Designing a nanobody against S-adenosylmethionine decarboxylase proenzyme

A glutamate near the end of a helix marks this site on S-adenosylmethionine decarboxylase proenzyme from Clostridia. The nanobody's CDR2 loop lies against it, on a largely helical, acidic surface.

Target sequence: MSNSLGRHVLAEIYGCSFEILNNREEVEAIMVNAALEAGAEVREVVFHKFSPQGVSGVVVISESHLAIHTWPELGYAAVDVFTCGDQVNPWDACNYLTEQFKAGHMTATEMKRGLVEDPKEAVNL

Starting binder: QLQLVESGGGLVQAGGSMRLSCAASRNIRIYTVGWHRQAPGKQRELVAKILYRRIKYADSVKGRFTISRDNTKNTVYLQMNSLKVEDTAVYYCAATDYSGKETYWGQGTQVTVSS

Backbone model:
């Protein structure tokens, strides 16, 4: 049995639409929907539009979070999808993002997070 | 404002098939879209909804109805097979924004299933 607390996908999304990546409302909608597609429950949403371009934001979910920063001028977005629990699939979020950003391709790495044992010192904090 | 227009309804024999279409006035790719229905004297009920690959069907239509969408045409479809008299209702297209707080409705299309 794995002793990790969660799954963390770090995604590089390339060839995205400039217009989508530079639109705060659209990026926010796509990120929230990505969380929903993964099976997550959304708690809080915070997004910011930079001048002259770029959007950054976080979707807080019951099981952790999704985050993004866009470089519309490069057609590129950096995304992290951190999920906990067996009913939430971070790759469903990534597939949704790739489609909705009109991306050419994506590369990603999944890390297991919260690799914790039950050490004696953990209970003395 | 997003406008939704249903088509494809009408009269059909029990056991038959029918396909409903819903045309949107603008891009719907970031909406959860779906179909509801209201039979005479009953409350409007969800029939099916779809975001991307996550789909939900009402238990009464599972295995008989299929929802799909074509974002390039801004259109949502409901394929209805093995129709029953109890499927008779006005069918409404719906689109819900990502917050879940705002839902846009079509005017509805009548589906009548005769025995």

All structures and binding outcomes here are computer predictions, not measurements. Residues are numbered sequentially along each chain, without an antibody numbering scheme.

That glutamate, target Glu37, hydrogen-bonds with the backbone of binder Arg53 and Arg54. Binder Leu51 and Tyr52 complete the CDR2 contact, Arg29 and Ile30 reach the target from CDR1, and Tyr98 does so from CDR3. Each variant is made from and compared with the working design, the best one so far.

1. Problem: If we introduce R53E+Y98S, should we expect the binder to improve? Solution: No, expect a large decline. Binder Tyr98 hydrogen-bonds to target Glu28 and covers Glu28, Ala29 and Val32, a patch serine is probably too short to span. Binder Glu53 also puts negative charge near target Glu37. Either could hurt, but the variant has no reliable modelled placement to inspect.

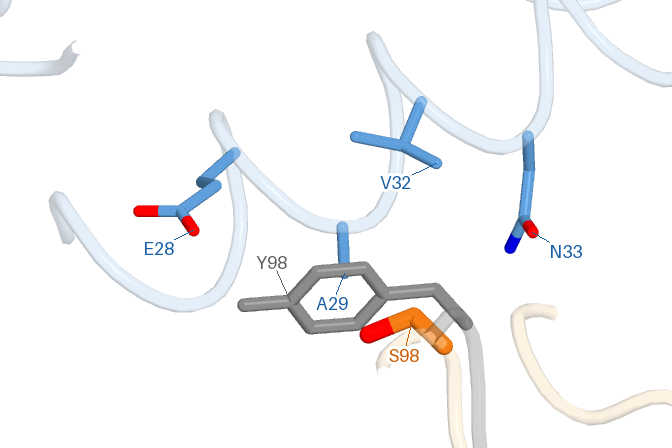
Y98S overlaid on the earlier pose, with the old side chain gray, the new one orange, and target Glu28, Ala29 and Val32 blue. Here and below, any dashes link polar atoms that lie close in one sampled model; only those that persist from model to model count as bonds in the text.

2. Problem: Where does Y52H+Y98L land relative to the working design? Solution: Far below it, by prediction. Binder Tyr52 rests against target Glu37, Tyr96 and Glu99. Histidine offers a smaller ring there, while leucine at 98 cannot make tyrosine's hydrogen bond to target Glu28. The new contacts are uncertain, and neither change can be blamed alone.

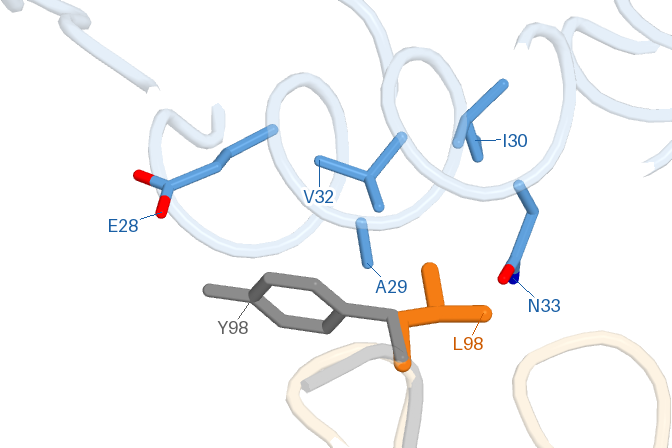
Y98L overlaid on the earlier pose, beside target Glu28, Ala29 and Val32.

3. Problem: What does R29Q+L51M+R54V+Y98N do to binding? Solution: It greatly impairs predicted binding. Binder Arg29 forms a salt bridge with target Glu26, and binder Arg54 hydrogen-bonds to the backbone of target Leu36 and Glu37. Glutamine lacks the charge and valine the hydrogen-bond donors. Those losses plausibly add to that of the Tyr98 ring, though no dependable complex emerges to confirm it.

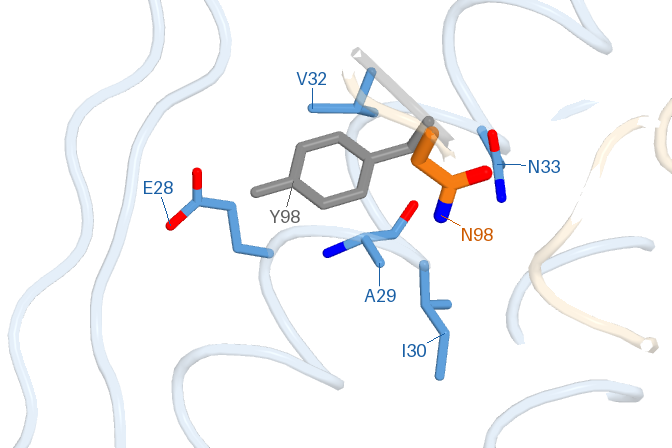
Y98N on the earlier pose, with target Glu28, Ala29 and Val32.

4. Problem: Might I30A+L51S+Y52F+R54N make this a weaker binder? Solution: Yes, it is predicted to be much weaker. Binder Ile30 touches target Ala29 and Ile30, while binder Leu51 lies against target Asn33 and Tyr96. Alanine and serine remove much of that nonpolar bulk, and asparagine at 54 has less reach than arginine. Poorer packing is a reasonable guess, since the variant cannot be placed with confidence.

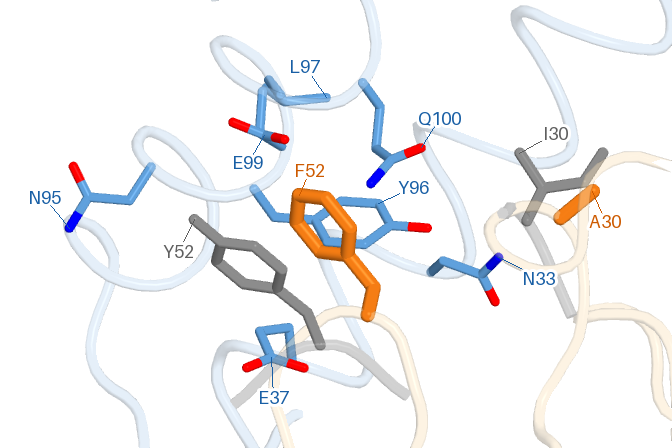
I30A+Y52F on the earlier pose, near target Asn33, Glu37 and Tyr96.

5. Problem: Is R29H+L51Q+R54N+Y98L predicted to bind more strongly? Solution: No, it appears to bind far more weakly. The binder gives up two arginines facing an acidic surface, turns Leu51 polar and loses the ring over target Ala29 and Val32. Its position on the target is unresolved, so the share of each change is unknown.

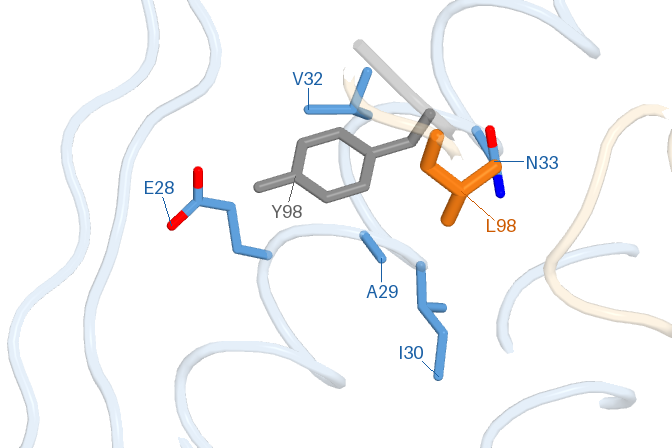
Y98L superimposed on the earlier pose, near target Glu28, Val32 and Asn33.

6. Problem: If we introduce R29E+L51I+R53Y+Y98F, should we expect an improvement? Solution: No, expect a steep decline. Binder Glu29 would face target Glu26 with a like charge where there was a salt bridge. Binder Phe98 keeps the ring but lacks a hydroxyl for target Glu28. Both are plausible causes, without a trustworthy structure to choose between them.

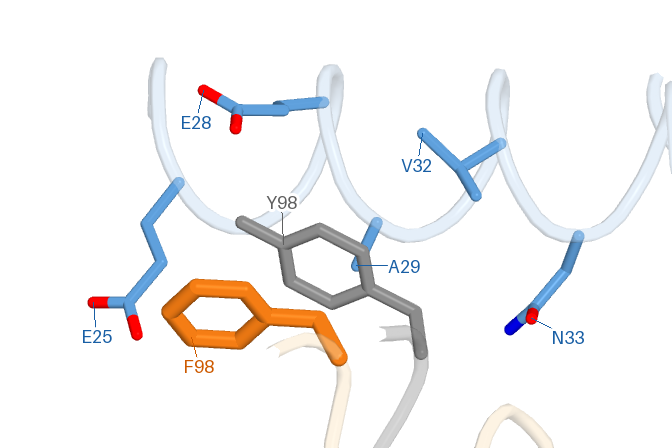
Y98F on the earlier pose, beside target Glu25, Glu28 and Val32.

7. Problem: Where does I30L+K56Y land relative to the working design? Solution: Far above it in predicted binding. Binder Leu30 keeps the backbone hydrogen bond to target Asn33 and the contact with target Ile30, and trades target Ala29 for Glu26 and Gln100. Leucine branches farther from the backbone than isoleucine, which may suit this space between helices. Binder position 56 has no steady target contact before or after, but an indirect contribution remains possible. Both changes are carried forward.

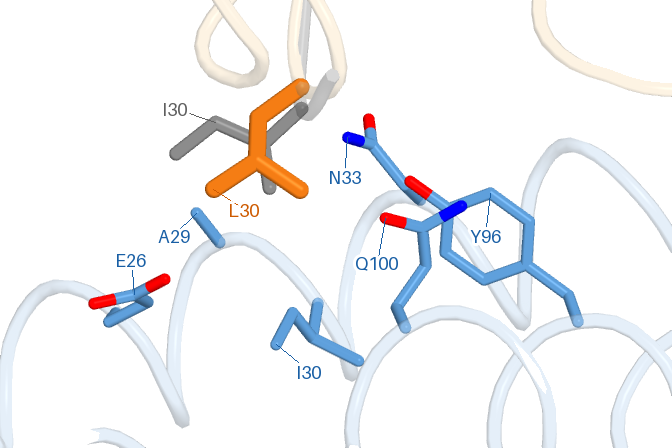
I30L among target Glu26, Ile30, Asn33 and Gln100.

8. Problem: What does V33M+Y52A do to binding? Solution: It severely impairs modelled binding. Alanine removes the binder ring lying against target Glu37, Tyr96 and Glu99. Binder Val33 has no steady target contact, so the longer methionine might act through the nanobody's own shape. The resulting complex is too uncertain to separate these possibilities.

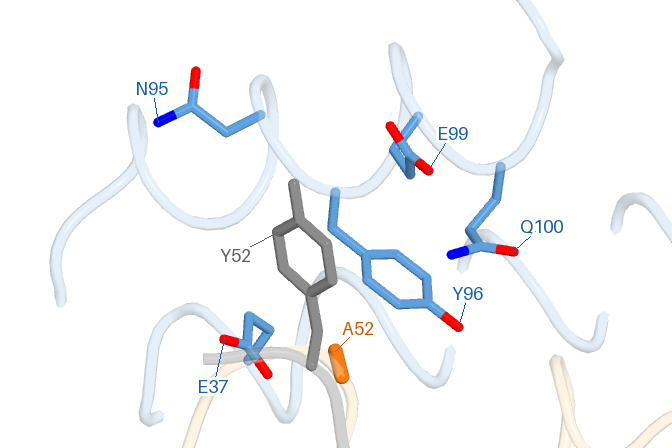
Y52A on the earlier pose, facing target Glu37, Tyr96 and Glu99.

9. Problem: Would Y52F+Y98A make this a weaker binder? Solution: Yes, a far weaker one is predicted. Binder position 52 loses only a hydroxyl, whereas position 98 loses the whole phenol group that meets target Glu28, Ala29 and Val32. Chemistry makes Y98A the likelier cause, but the changes come together and no clear binding arrangement is found.

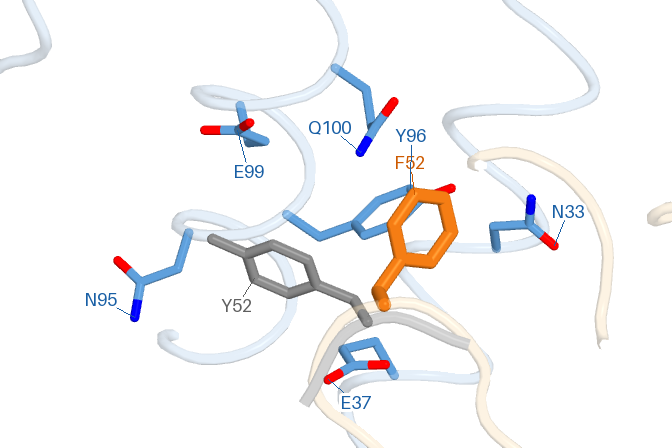
Y52F on the earlier pose, with target Glu37, Tyr96 and Glu99.

10. Problem: Is L30F+R54M predicted to bind more strongly? Solution: No, it appears to bind much more weakly. A rigid phenyl ring may crowd the space that binder Leu30 fills among target Glu26, Ile30 and Gln100. Binder Met54 cannot donate arginine's side-chain hydrogen bond to the backbone of target Glu37. Neither idea can be checked, as the variant's placement is unreliable.

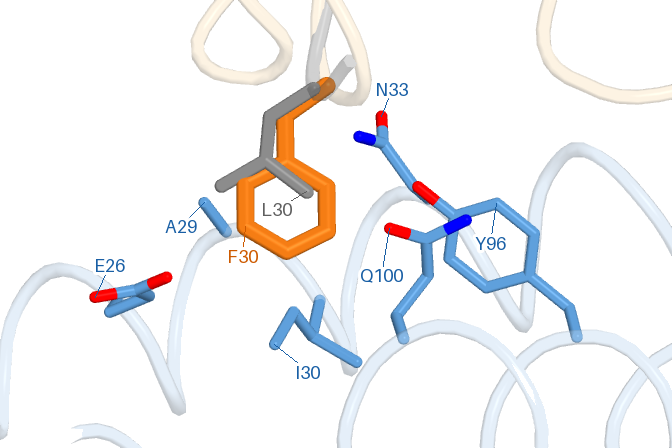
L30F on the earlier pose, among target Glu26, Ile30 and Gln100.

11. Problem: If we introduce R29S+L30A+L51I+R54S, should the binder improve? Solution: No, expect a large decline. Besides pairing with target Glu26, binder Arg29 hydrogen-bonds to the side chain and backbone of target Gln100. Serine is unlikely to span those partners, and binder positions 30 and 54 also shrink. Lost reach may explain why the variant finds no convincing fit.

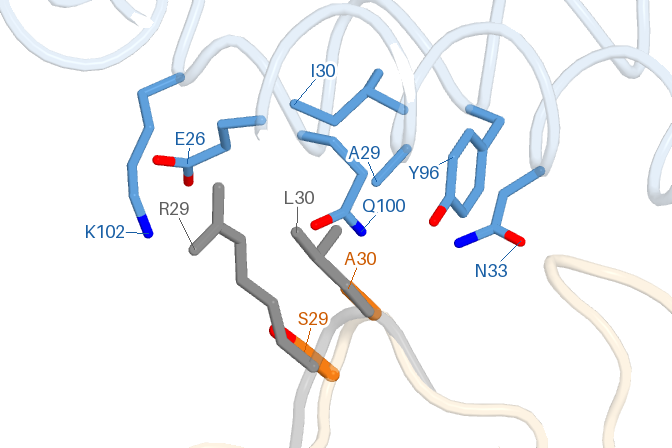
R29S+L30A on the earlier pose, near target Glu26, Ile30 and Gln100.

12. Problem: Where does Y31F+V33M+Y52A+S99T land relative to the working design? Solution: Above it, by prediction. Binder Ala52 keeps the backbone hydrogen bond to target Glu37 and still touches Tyr96, but gives up the ring's packing against Glu37 and Glu99. Binder Arg53 gains a salt bridge with target Glu99, perhaps using the vacated room, while binder Leu51 loses touch with target Tyr96. Since V33M+Y52A alone fares badly in variant 8, Y31F, S99T or both make the difference. The contacts do not show how, because binder positions 31, 33 and 99 have no steady target partner. All four changes are carried forward.

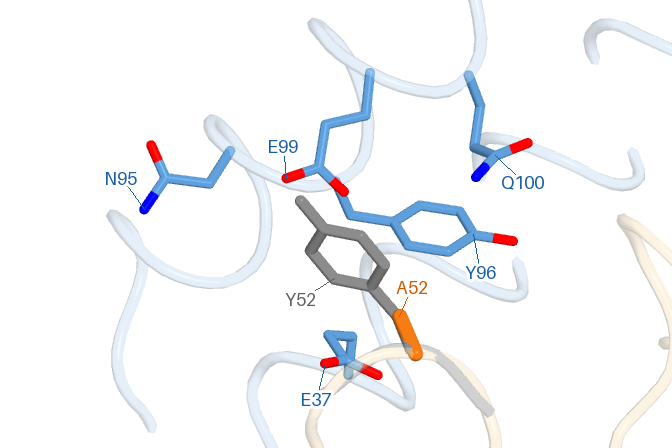
Y52A beside target Glu37, Tyr96 and Glu99.

13. Problem: What does L51Y+R53P do to binding? Solution: It sharply impairs predicted binding. Binder Arg53 pairs with target Glu99 and bonds through its backbone to target Glu37. Proline has neither a charge nor a backbone NH, and may bend the loop. Tyrosine may also be too bulky where binder Leu51 now meets target Asn33 and Glu37. The new geometry remains undetermined.

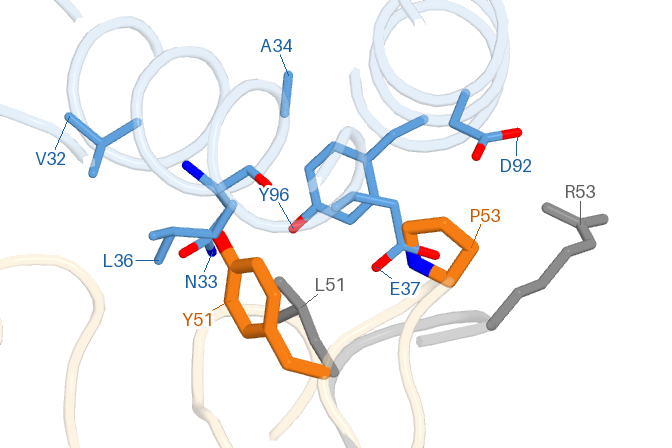
L51Y+R53P on the earlier pose, near target Asn33, Glu37 and Tyr96.

14. Problem: Might L30T+A52Y+Y56N+G100K make this a weaker binder? Solution: Yes, it is computed to be much weaker. Binder Thr30 keeps its backbone bond to target Asn33 but no longer reaches Glu26 or Ile30. Binder Tyr52 again covers target Glu37 and Glu99, while binder Arg53 loses its salt bridge and binder Tyr98 lets go of target Glu28. New contacts from binder Leu51, Tyr98 and Thr99 to target Tyr96, Leu36 and Glu28, respectively, apparently do not compensate. Binder positions 56 and 100 remain without steady contacts.

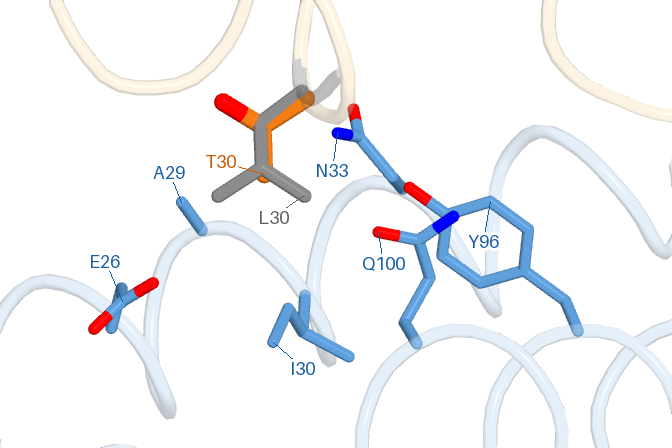
L30T among target Glu26, Ile30 and Asn33.

15. Problem: Is A52F+R53K predicted to bind more strongly? Solution: No, it appears to bind more weakly. Binder Phe52 adds packing against target Glu37 and Glu99. Binder Lys53 keeps the backbone bond to target Glu37 but, despite its charge, makes no salt bridge with Glu99. The ring may obstruct that pairing, or lysine may lack arginine's reach.

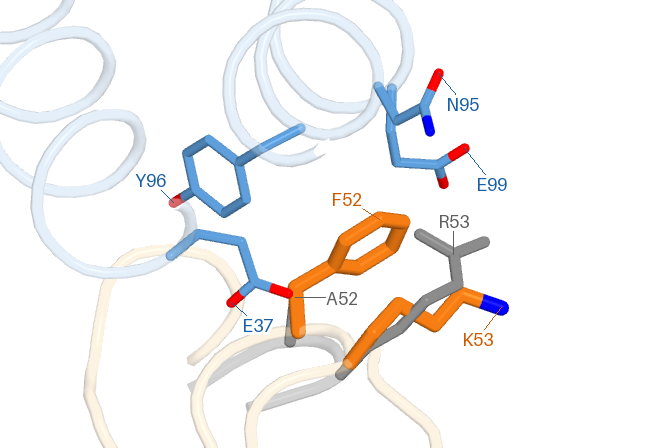
A52F+R53K beside target Glu37, Tyr96 and Glu99.

16. Problem: If we introduce R29I+A52R, should we expect an improvement? Solution: No, expect a large drop. Isoleucine cannot reproduce the polar contacts of binder Arg29 with target Glu26 and Gln100. Binder Arg52 suits the nearby acids in charge, but might crowd its neighbour Arg53. With the complex poorly defined, both explanations are tentative.

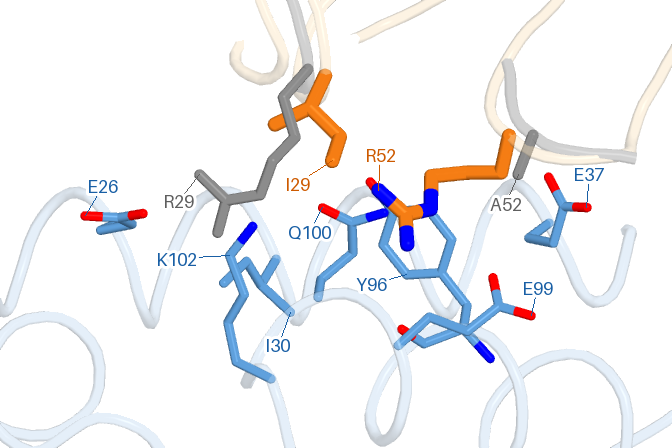
R29I+A52R on the earlier pose, with target Glu26, Glu37, Glu99 and Gln100.

17. Problem: Where does R29Q+A52Y land relative to the working design? Solution: Below it in predicted binding. Binder Gln29 still touches and hydrogen-bonds to target Gln100, and removes a like charge near target Lys102, but loses the links to Glu26 and the Gln100 backbone. Binder Leu30 also leaves target Glu26. As binder Tyr52 settles against target Glu37 and Glu99, the Arg53 salt bridge again disappears, suggesting competition for Glu99. A new bridge from binder Arg54 to target Asp92 seems insufficient to offset these losses.

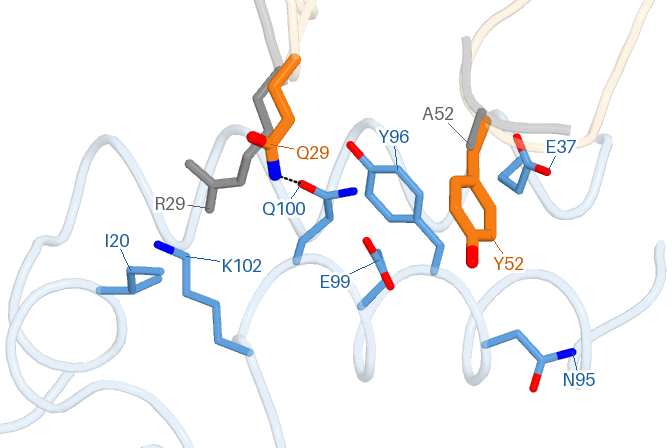
R29Q+A52Y near target Glu37, Glu99, Gln100 and Lys102.

18. Problem: What does L30F+L51Y do to binding? Solution: It is expected to impair binding greatly. Binder Leu30 sits against target Glu26 and Ile30, and binder Leu51 against target Asn33 and Glu37. Aromatic rings may overfill these spaces, consistent with variants 10 and 13, although neither change is tested alone and no credible docked structure results.

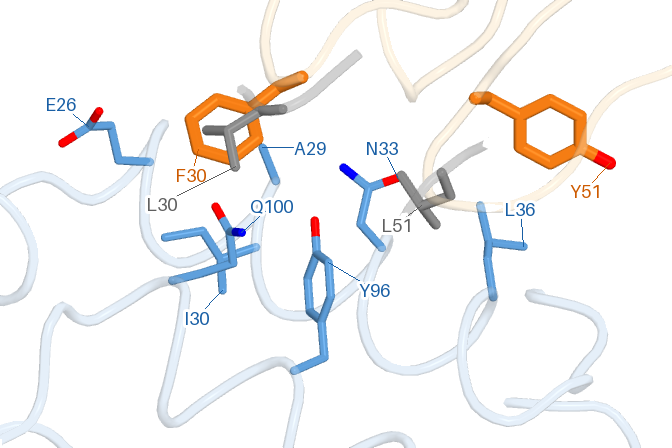
L30F+L51Y on the earlier pose, among target Glu26, Ile30, Asn33 and Tyr96.

The best design overall is variant 12, which carries I30L+Y31F+V33M+Y52A+K56Y+S99T. It is predicted to bind far better than the starting nanobody, and its interface is modelled with confidence.

Final binder: QLQLVESGGGLVQAGGSMRLSCAASRNIRLFTMGWHRQAPGKQRELVAKILARRIYYADSVKGRFTISRDNTKNTVYLQMNSLKVEDTAVYYCAATDYTGKETYWGQGTQVTVSS

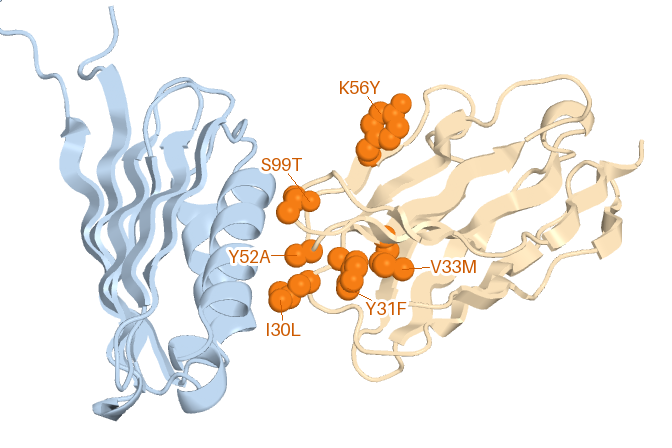
The final complex, with the target pale blue, the binder pale orange and side chains that differ from the start as orange spheres.

Against this acidic site, the predictions favor binder arginines at 29, 53 and 54. Arg29 serves target Glu26 and Gln100, Arg53 pairs with target Glu99, and Arg54 reaches the backbone of target Leu36 and Glu37. The binder backbone from 52 to 54 also holds Glu37. For packing, they favor leucines at binder positions 30 and 51, and a tyrosine at 98 to cover target Ala29 and Val32 while bonding to Glu28.

Alanine is favored at binder position 52 only in context, here alongside Phe31, Met33 and Thr99, so these are best kept together, as are Leu30 and Tyr56. In that setting the predictions discourage a bulky residue at 52, rings at 30 or 51, a small residue at 30, and replacing Tyr98 or the interface arginines. Every variant combines several changes, so each preference is an inference from combinations.